A nanobody against the bacterial monooxygenase ydhR

Our target is ydhR, a small bacterial protein classed as a monooxygenase. The site is mostly helical, with a little loop, and mixes hydrophobic and polar side chains.

The target sequence is: MSVILQFDFELPPEVLGDALTASAQDLAKSITQEPGFIAKIWTENLQTGDAGGLYLFEDEASALKYAEMHSVRAVQMGGVNPRFKIYTVNKTLSGITSGDKFTRILAE

Our starting nanobody is: QLQLVESGGGLVQAGGSMRLSCAASRNVFDLRMGWHRQAPGKQRELVAKIAPFFTKYADSVKGRFTISRDNTKNTVYLQMNSLKVEDTAVYYCAAWNSELKKSYWGQGTQVTVSS

Predicted complex (target, then binder):
Amino acid sequence: MSVILQFDFELPPEVLGDALTASAQDLAKSITQEPGFIAKIWTENLQTGDAGGLYLFEDEASALKYAEMHSVRAVQMGGVNPRFKIYTVNKTLSGITSGDKFTRILAE
Amino acid sequence: QLQLVESGGGLVQAGGSMRLSCAASRNVFDLRMGWHRQAPGKQRELVAKIAPFFTKYADSVKGRFTISRDNTKNTVYLQMNSLKVEDTAVYYCAAWNSELKKSYWGQGTQVTVSS
């Protein structure tokens, strides 16, 4: 069953935004090749330096394997305080709250 | 297994420029890569280091040397400007893999700066 992985770490705020877009192209491409990967919404907070995203994976095992590797890789790449949680989705409640509309922000 | 091969060294006059290249045998976009140098009778020292989200330089080369990478070619560069005789050394490319806790080193390339 598909799961959501919430993975975050911290970067200096000046390397987020347009700077992150420029520097993370290869990282983004590599993520699309990870076993079990389905999708990622990249998230950032320019005030706090939080970076990372919400991933959709085919199953918990794939998400966990990625998160453990990426916890080490994020530090290697210059991030600090990597952290993650893995969730199943409450489909009934998500349907009531129009969860299928999250991707509309990408079209704006 | 990761192999690193340096190139671009040679003889250059003081005040001149030179670019070193380090070719990796596989994709290394996420690794910390860097250049070290060792002058005769001296200990090997860090010159410059690059990771996806940071760079670092030894104080002795700041403003004169620039490290960069081209991940499409699996290559790291060291652009050396305003060269001084004291920059004469064997320059080594290095990579660090945190998952394996392992360092990789190239064979070195000689840089000689003549006055």

Numbering is sequential along each chain, without an antibody scheme. Nothing here is measured: the structures are computed, and every effect on binding is a judgment drawn from the modelled interface.

In the binder's CDR1, Phe29 rests on target Asp26, Leu27 and Ser30, while Asp30 and Arg32 reach the end of the target helix carrying Gln76. In CDR2, binder residues 51 to 54 gather around target Met77. Ser98 in CDR3 hydrogen-bonds to target Gln76, and framework Asn71 to target Asp26. Each candidate is made from the best design so far, the incumbent, and compared with it.

We begin with p.Asn97Asp, and predicted binding is reduced. Binder Asn97 only grazes target Gln76, yet with a similarly sized, negatively charged side chain there, the nanobody cannot be placed reliably. So faint a contact hardly explains the result.

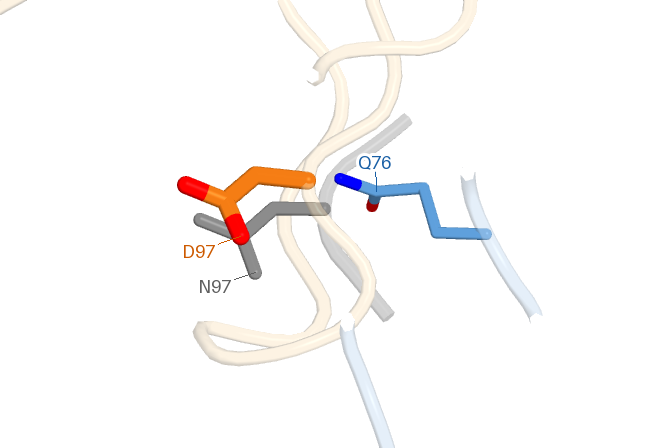
The p.Asn97Asp substitution beside target Gln76, with the old side chain gray, the new one orange and the target blue. Throughout, dashed lines are the polar contacts of just the one model drawn; the text goes by what most predictions agree on, which may be fewer bonds.

With p.Asp30Asn/p.Arg32Gly/p.Ser98Tyr, predicted binding is greatly reduced. All three original residues hydrogen-bond to target Gln76, and the candidate has no dependable pose. Removing arginine's reach while adding a bulky ring may dismantle that network.

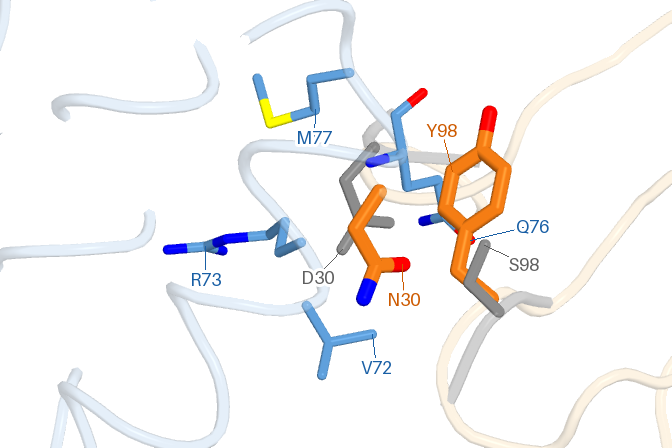
Here p.Ser98Tyr/p.Asp30Asn is laid onto the earlier pose, beside target Val72, Arg73, Gln76 and Met77.

Next comes p.Asp30Leu/p.Ser98Leu, which sharply reduces predicted binding. Binder Asp30 lies against target Arg73 and Met77, and binder Ser98 bonds to target Gln76. Leucine offers neither charge nor hydroxyl, which may be why no convincing complex emerges.

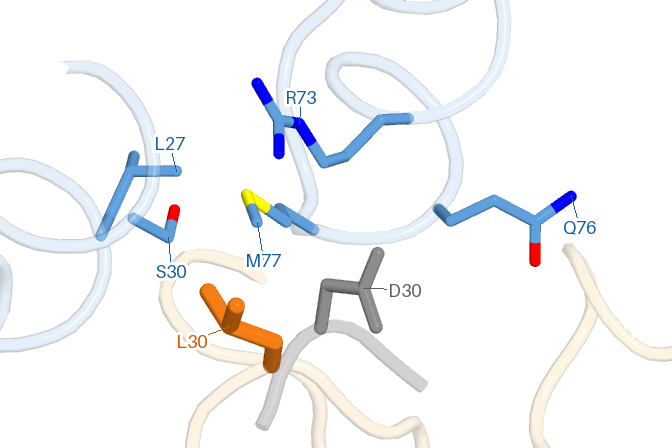
The p.Asp30Leu substitution among target Leu27, Ser30, Arg73, Gln76 and Met77.

In CDR2, p.Pro52Asn/p.Phe53Leu/p.Phe54Tyr leaves predicted binding much reduced. All three original residues touch target Met77, and binder Phe53 also reaches target Leu11, Leu20 and Ser23. The new pose is uncertain; plausibly the loop now covers this hydrophobic patch less well.

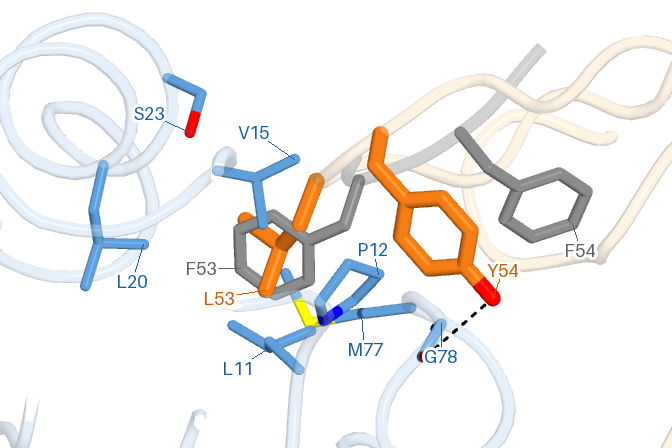
A view of p.Phe53Leu/p.Phe54Tyr with target Leu11, Pro12, Val15, Leu20, Ser23, Met77 and Gly78.

For p.Phe29Ile/p.Phe54Leu, predicted binding is strongly reduced. One ring leaves target Asp26, Leu27 and Ser30, the other leaves target Met77 and Gly78, and the placement becomes unreliable. Both replacements are hydrophobic, so size or shape probably matters at one position or both.

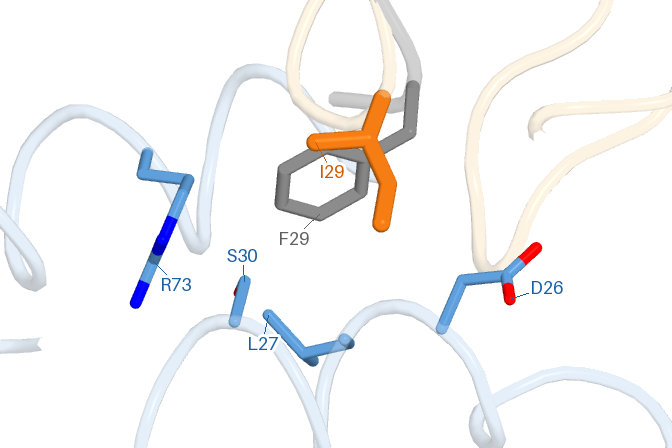
The p.Phe29Ile substitution near target Asp26, Leu27, Ser30 and Arg73.

The pair p.Arg32Ile/p.Lys101Glu greatly reduces predicted binding. Isoleucine cannot make arginine's hydrogen bonds to the backbone of target Val75 and Gln76. Binder Lys101 has no lasting contact, but its charge is reversed, and without a trustworthy pose either change could be responsible.

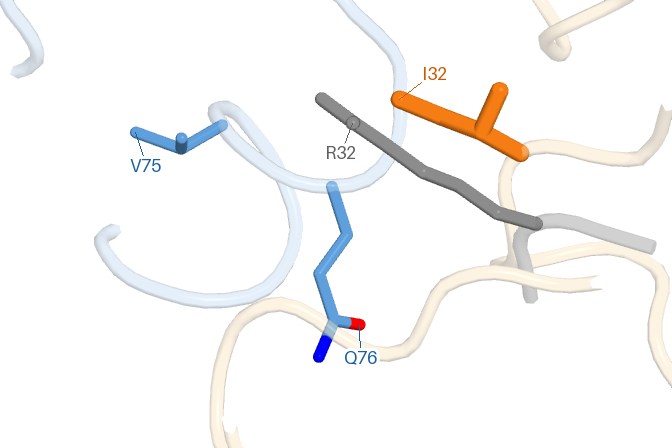
The p.Arg32Ile substitution beside target Val75 and Gln76.

With p.Phe29His/p.Leu31Phe/p.Phe54Met, predicted binding is heavily reduced. Two contacting phenylalanines are replaced, while binder Leu31, which just brushes target Gln76, grows. No clear pose results, perhaps through lost packing or crowding within CDR1.

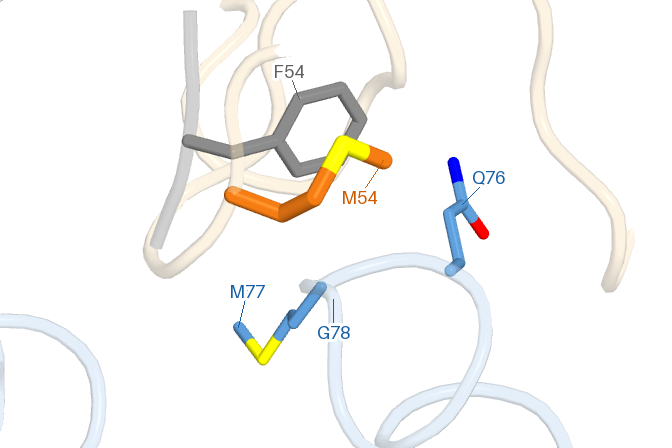
A view of p.Phe54Met with target Gln76, Met77 and Gly78.

Now take p.Phe29Asn/p.Phe54Trp/p.Ser98Thr: predicted binding is reduced by a wide margin. A small amide replaces the ring on target Leu27, a larger ring replaces the one on target Met77, and the serine at target Gln76 gains a methyl. The pose is unresolved, and we cannot apportion the loss.

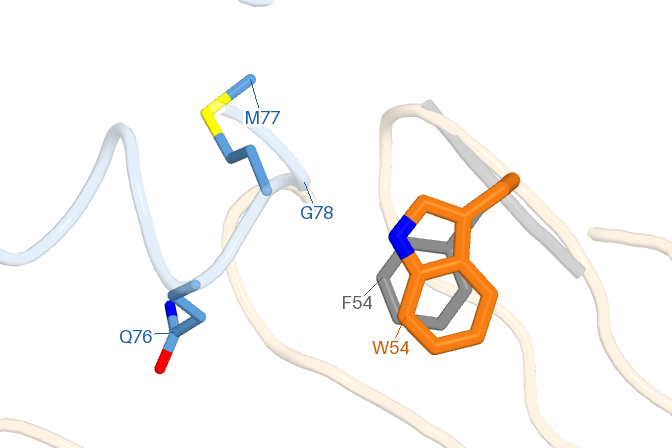
Here p.Phe54Trp is laid onto the earlier pose, by target Gln76, Met77 and Gly78.

In CDR3, p.Glu99Ile improves predicted binding. Glutamate scarcely reaches target Met69 and Val72, whereas isoleucine settles against both, and a hydrocarbon side chain presumably suits these nonpolar neighbours better than a carboxylate. Binder Asp30 also gains a salt bridge to target Arg73. This candidate becomes the incumbent.

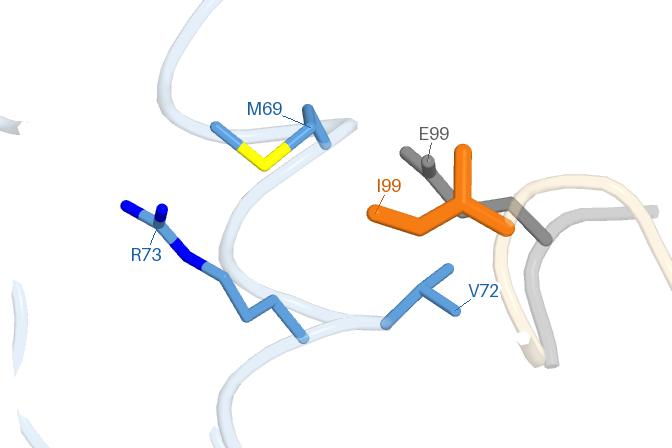
The p.Glu99Ile substitution beside target Met69, Val72 and Arg73.

On that background, p.Phe54Tyr/p.Lys102Arg sharply reduces predicted binding. Tyrosine keeps the contacts with target Met77 and Gly78, and binder position 102 has no steady partner before or after. Elsewhere, binder Arg32 loses its packing on target Gln76 and both hydrogen bonds to the target backbone, which may contribute.

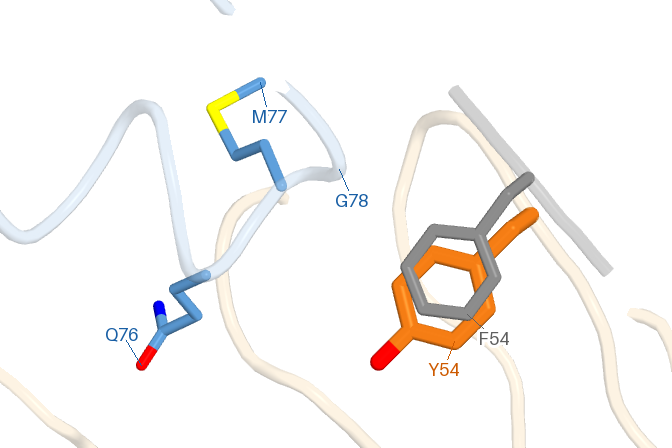
The p.Phe54Tyr substitution with target Gln76, Met77 and Gly78.

With p.Phe54Tyr alone, predicted binding is reduced. The ring keeps its partners, but binder Arg32 again loses its hydrogen bonds, and binder Asp30 its salt bridge. The added hydroxyl may shift the fit. The larger drop just before suggests that p.Lys102Arg adds a cost of its own, despite making no steady contact.

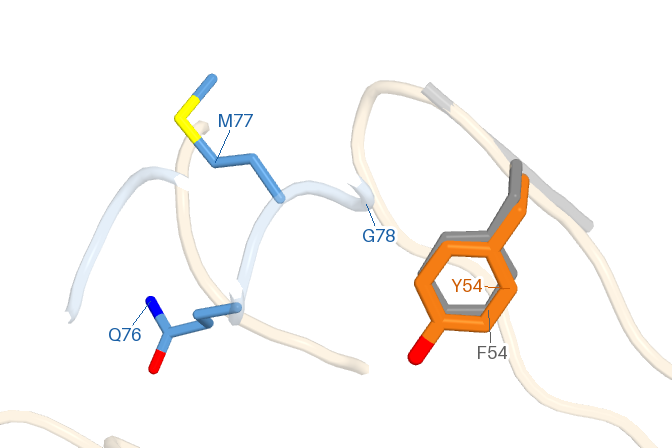
The lone p.Phe54Tyr substitution near target Gln76, Met77 and Gly78.

For p.Pro52Leu/p.Phe54Tyr/p.Ser98Ala, predicted binding is improved. Binder Leu52 keeps proline's contact with target Met77 and extends to target Leu27, bridging two helices. Binder Ala98 gives up serine's side-chain hydrogen bond to target Gln76 but retains the packing and the backbone bond. Tyrosine sits as before, and binder Arg32 again lets go. The extra hydrophobic contact could outweigh these losses, though no candidate isolates it. All three substitutions are carried forward.

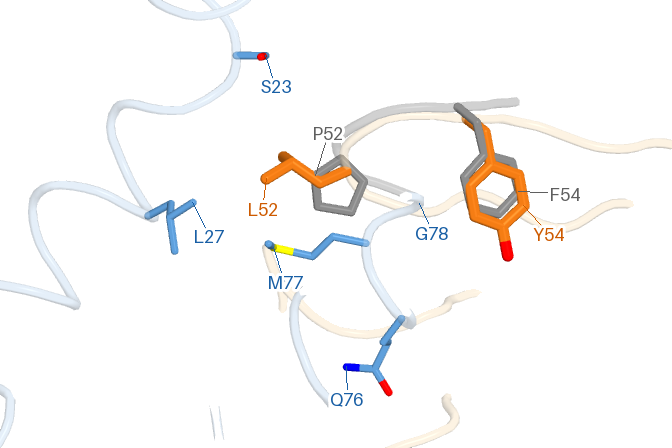
A view of p.Phe54Tyr/p.Pro52Leu with target Ser23, Leu27, Gln76, Met77 and Gly78.

Then p.Arg32Tyr/p.Ile99Tyr leaves predicted binding greatly reduced. Binder Tyr32 leans on target Gln76, which arginine now only skims, and binder Tyr99 still meets target Met69 and Val72. However, binder Asp30 loses target Met77, so the rings may be displacing their neighbours.

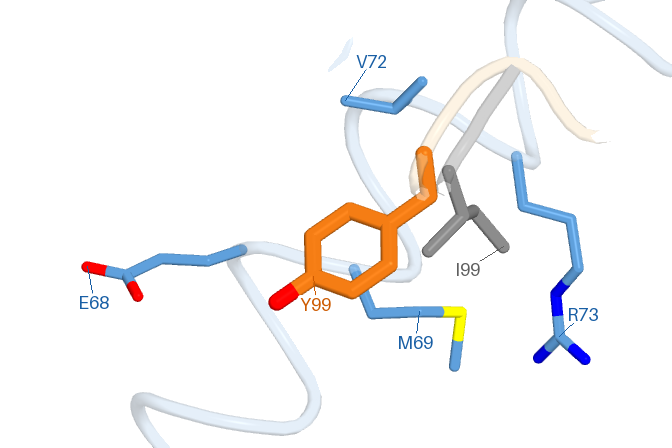
The p.Ile99Tyr substitution among target Glu68, Met69, Val72 and Arg73.

With p.Arg32Ile/p.Ala98Gly, predicted binding is essentially unchanged. Isoleucine gains packing against target Gln76, while glycine loses it and keeps only the backbone hydrogen bond. Binder Asp30 also leaves target Met77. Gains and losses may cancel, and the incumbent stays.

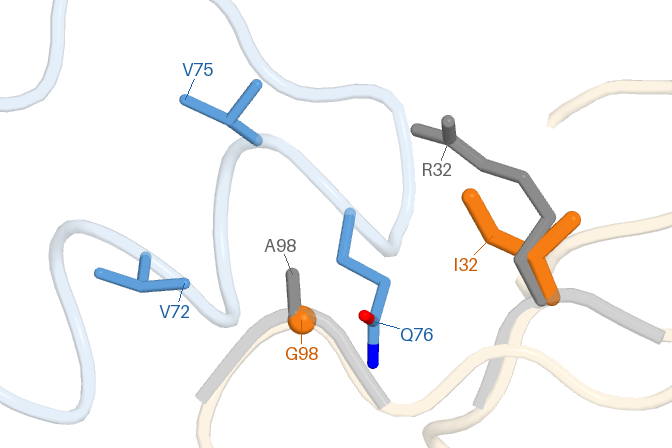
A view of p.Ala98Gly/p.Arg32Ile with target Val72, Val75 and Gln76.

The combination p.Asn27Val/p.Leu31Phe/p.Phe53Arg strongly reduces predicted binding. The first two positions hardly touch the target, but binder Phe53 lies against target Leu11, Leu20 and Met77. A charge in that oily patch is a likely, though unproven, reason that no reliable pose appears.

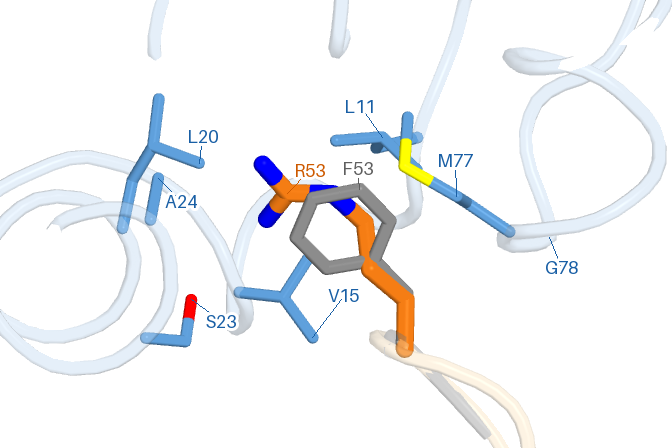
Here p.Phe53Arg is laid onto the earlier pose, among target Leu11, Val15, Leu20, Ser23, Ala24, Met77 and Gly78.

For p.Phe29Ile/p.Leu31Trp/p.Phe53Leu, predicted binding is much reduced. The rings on target Leu27 and on target Leu11 and Leu20 give way to smaller side chains, while a marginal contact position becomes bulky. The placement is doubtful, suggesting again that hydrophobicity alone is insufficient.

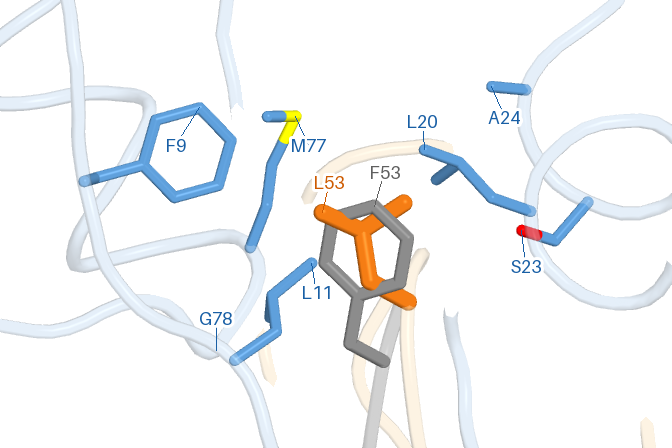
The p.Phe53Leu substitution among target Phe9, Leu11, Leu20, Ser23, Ala24, Met77 and Gly78.

The single change p.Ile99Leu leaves predicted binding about the same. Both isomers contact target Met69 and Val72, so this patch seems tolerant of where the chain branches. The incumbent keeps isoleucine.

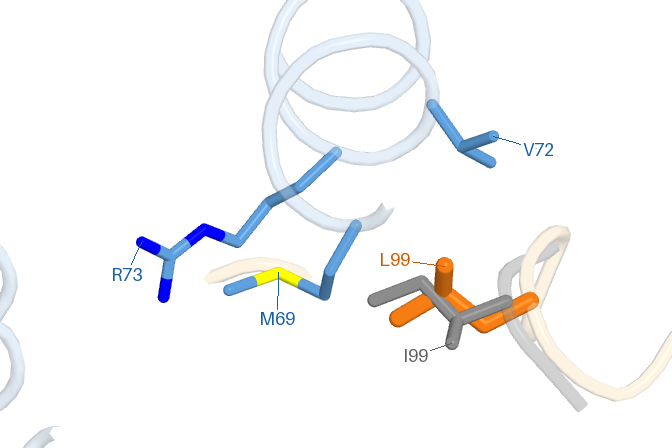
The p.Ile99Leu substitution beside target Met69, Val72 and Arg73.

With p.Arg32Ile/p.Asn97Asp, predicted binding is improved. Binder Ile32 packs against target Gln76 in place of a loosely engaged arginine, while binder Asp97, like asparagine, merely grazes it. The packing offers a plausible explanation, but neither change is tested alone on this background. Both appeared in candidates that fell below the starting design, where arginine still had hydrogen bonds to lose. Here both are kept.

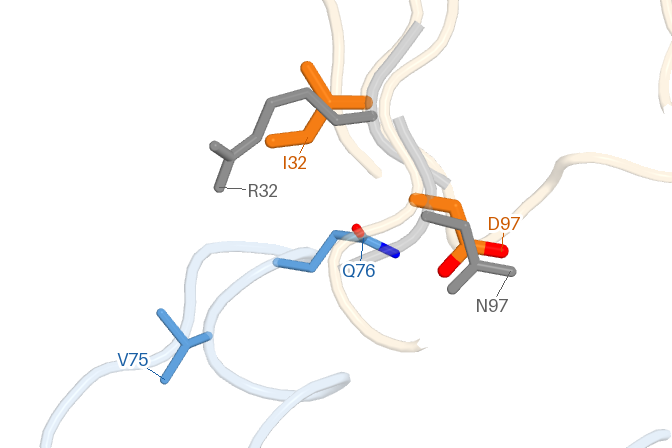
A view of p.Arg32Ile/p.Asn97Asp with target Val75 and Gln76.

The best design overall therefore carries p.Arg32Ile/p.Pro52Leu/p.Phe54Tyr/p.Asn97Asp/p.Ser98Ala/p.Glu99Ile. Its predicted binding is greatly improved over the start, and its interface is modelled with moderate confidence.

Its sequence is: QLQLVESGGGLVQAGGSMRLSCAASRNVFDLIMGWHRQAPGKQRELVAKIALFYTKYADSVKGRFTISRDNTKNTVYLQMNSLKVEDTAVYYCAAWDAILKKSYWGQGTQVTVSS

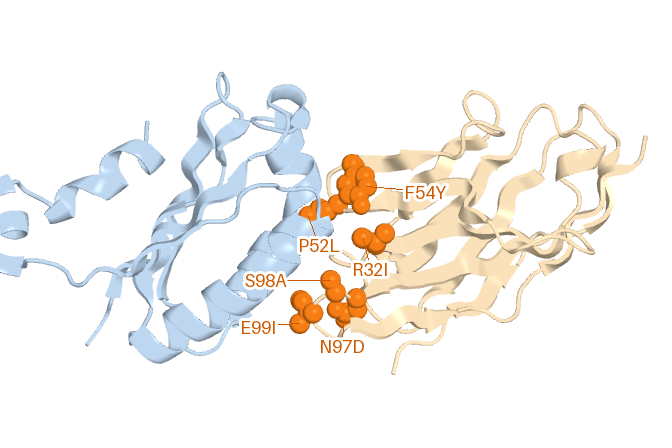
The whole final complex, with the target pale blue, the binder pale orange and side chains that differ from the start as orange spheres.

So what does this target want? The predictions favor hydrophobic cover around target Met77, supplied by binder Ala51, Leu52 and rings at 53 and 54. They favor keeping binder Phe29 against target Leu27, binder Phe53 against target Leu11 and Leu20, and isoleucine or leucine at binder position 99 against target Met69 and Val72.

The favored polar anchors are binder Asp30, paired with target Arg73, and hydrogen bonds from the binder's backbone, at positions 30 and 98 to target Gln76 and at 53 to target Met77. A small side chain suits binder position 98, and isoleucine appears to suit position 32 once arginine's bonds are gone. Binder Tyr54 and Asp97 are accepted in combination, although each alone reduces predicted binding in an earlier design.

The predictions argue against replacing binder Phe29, Asp30 or Phe53, against bulk at positions 31 and 98, and against tyrosine at 99. Those warnings all come from candidates with several substitutions, so each remains an inference.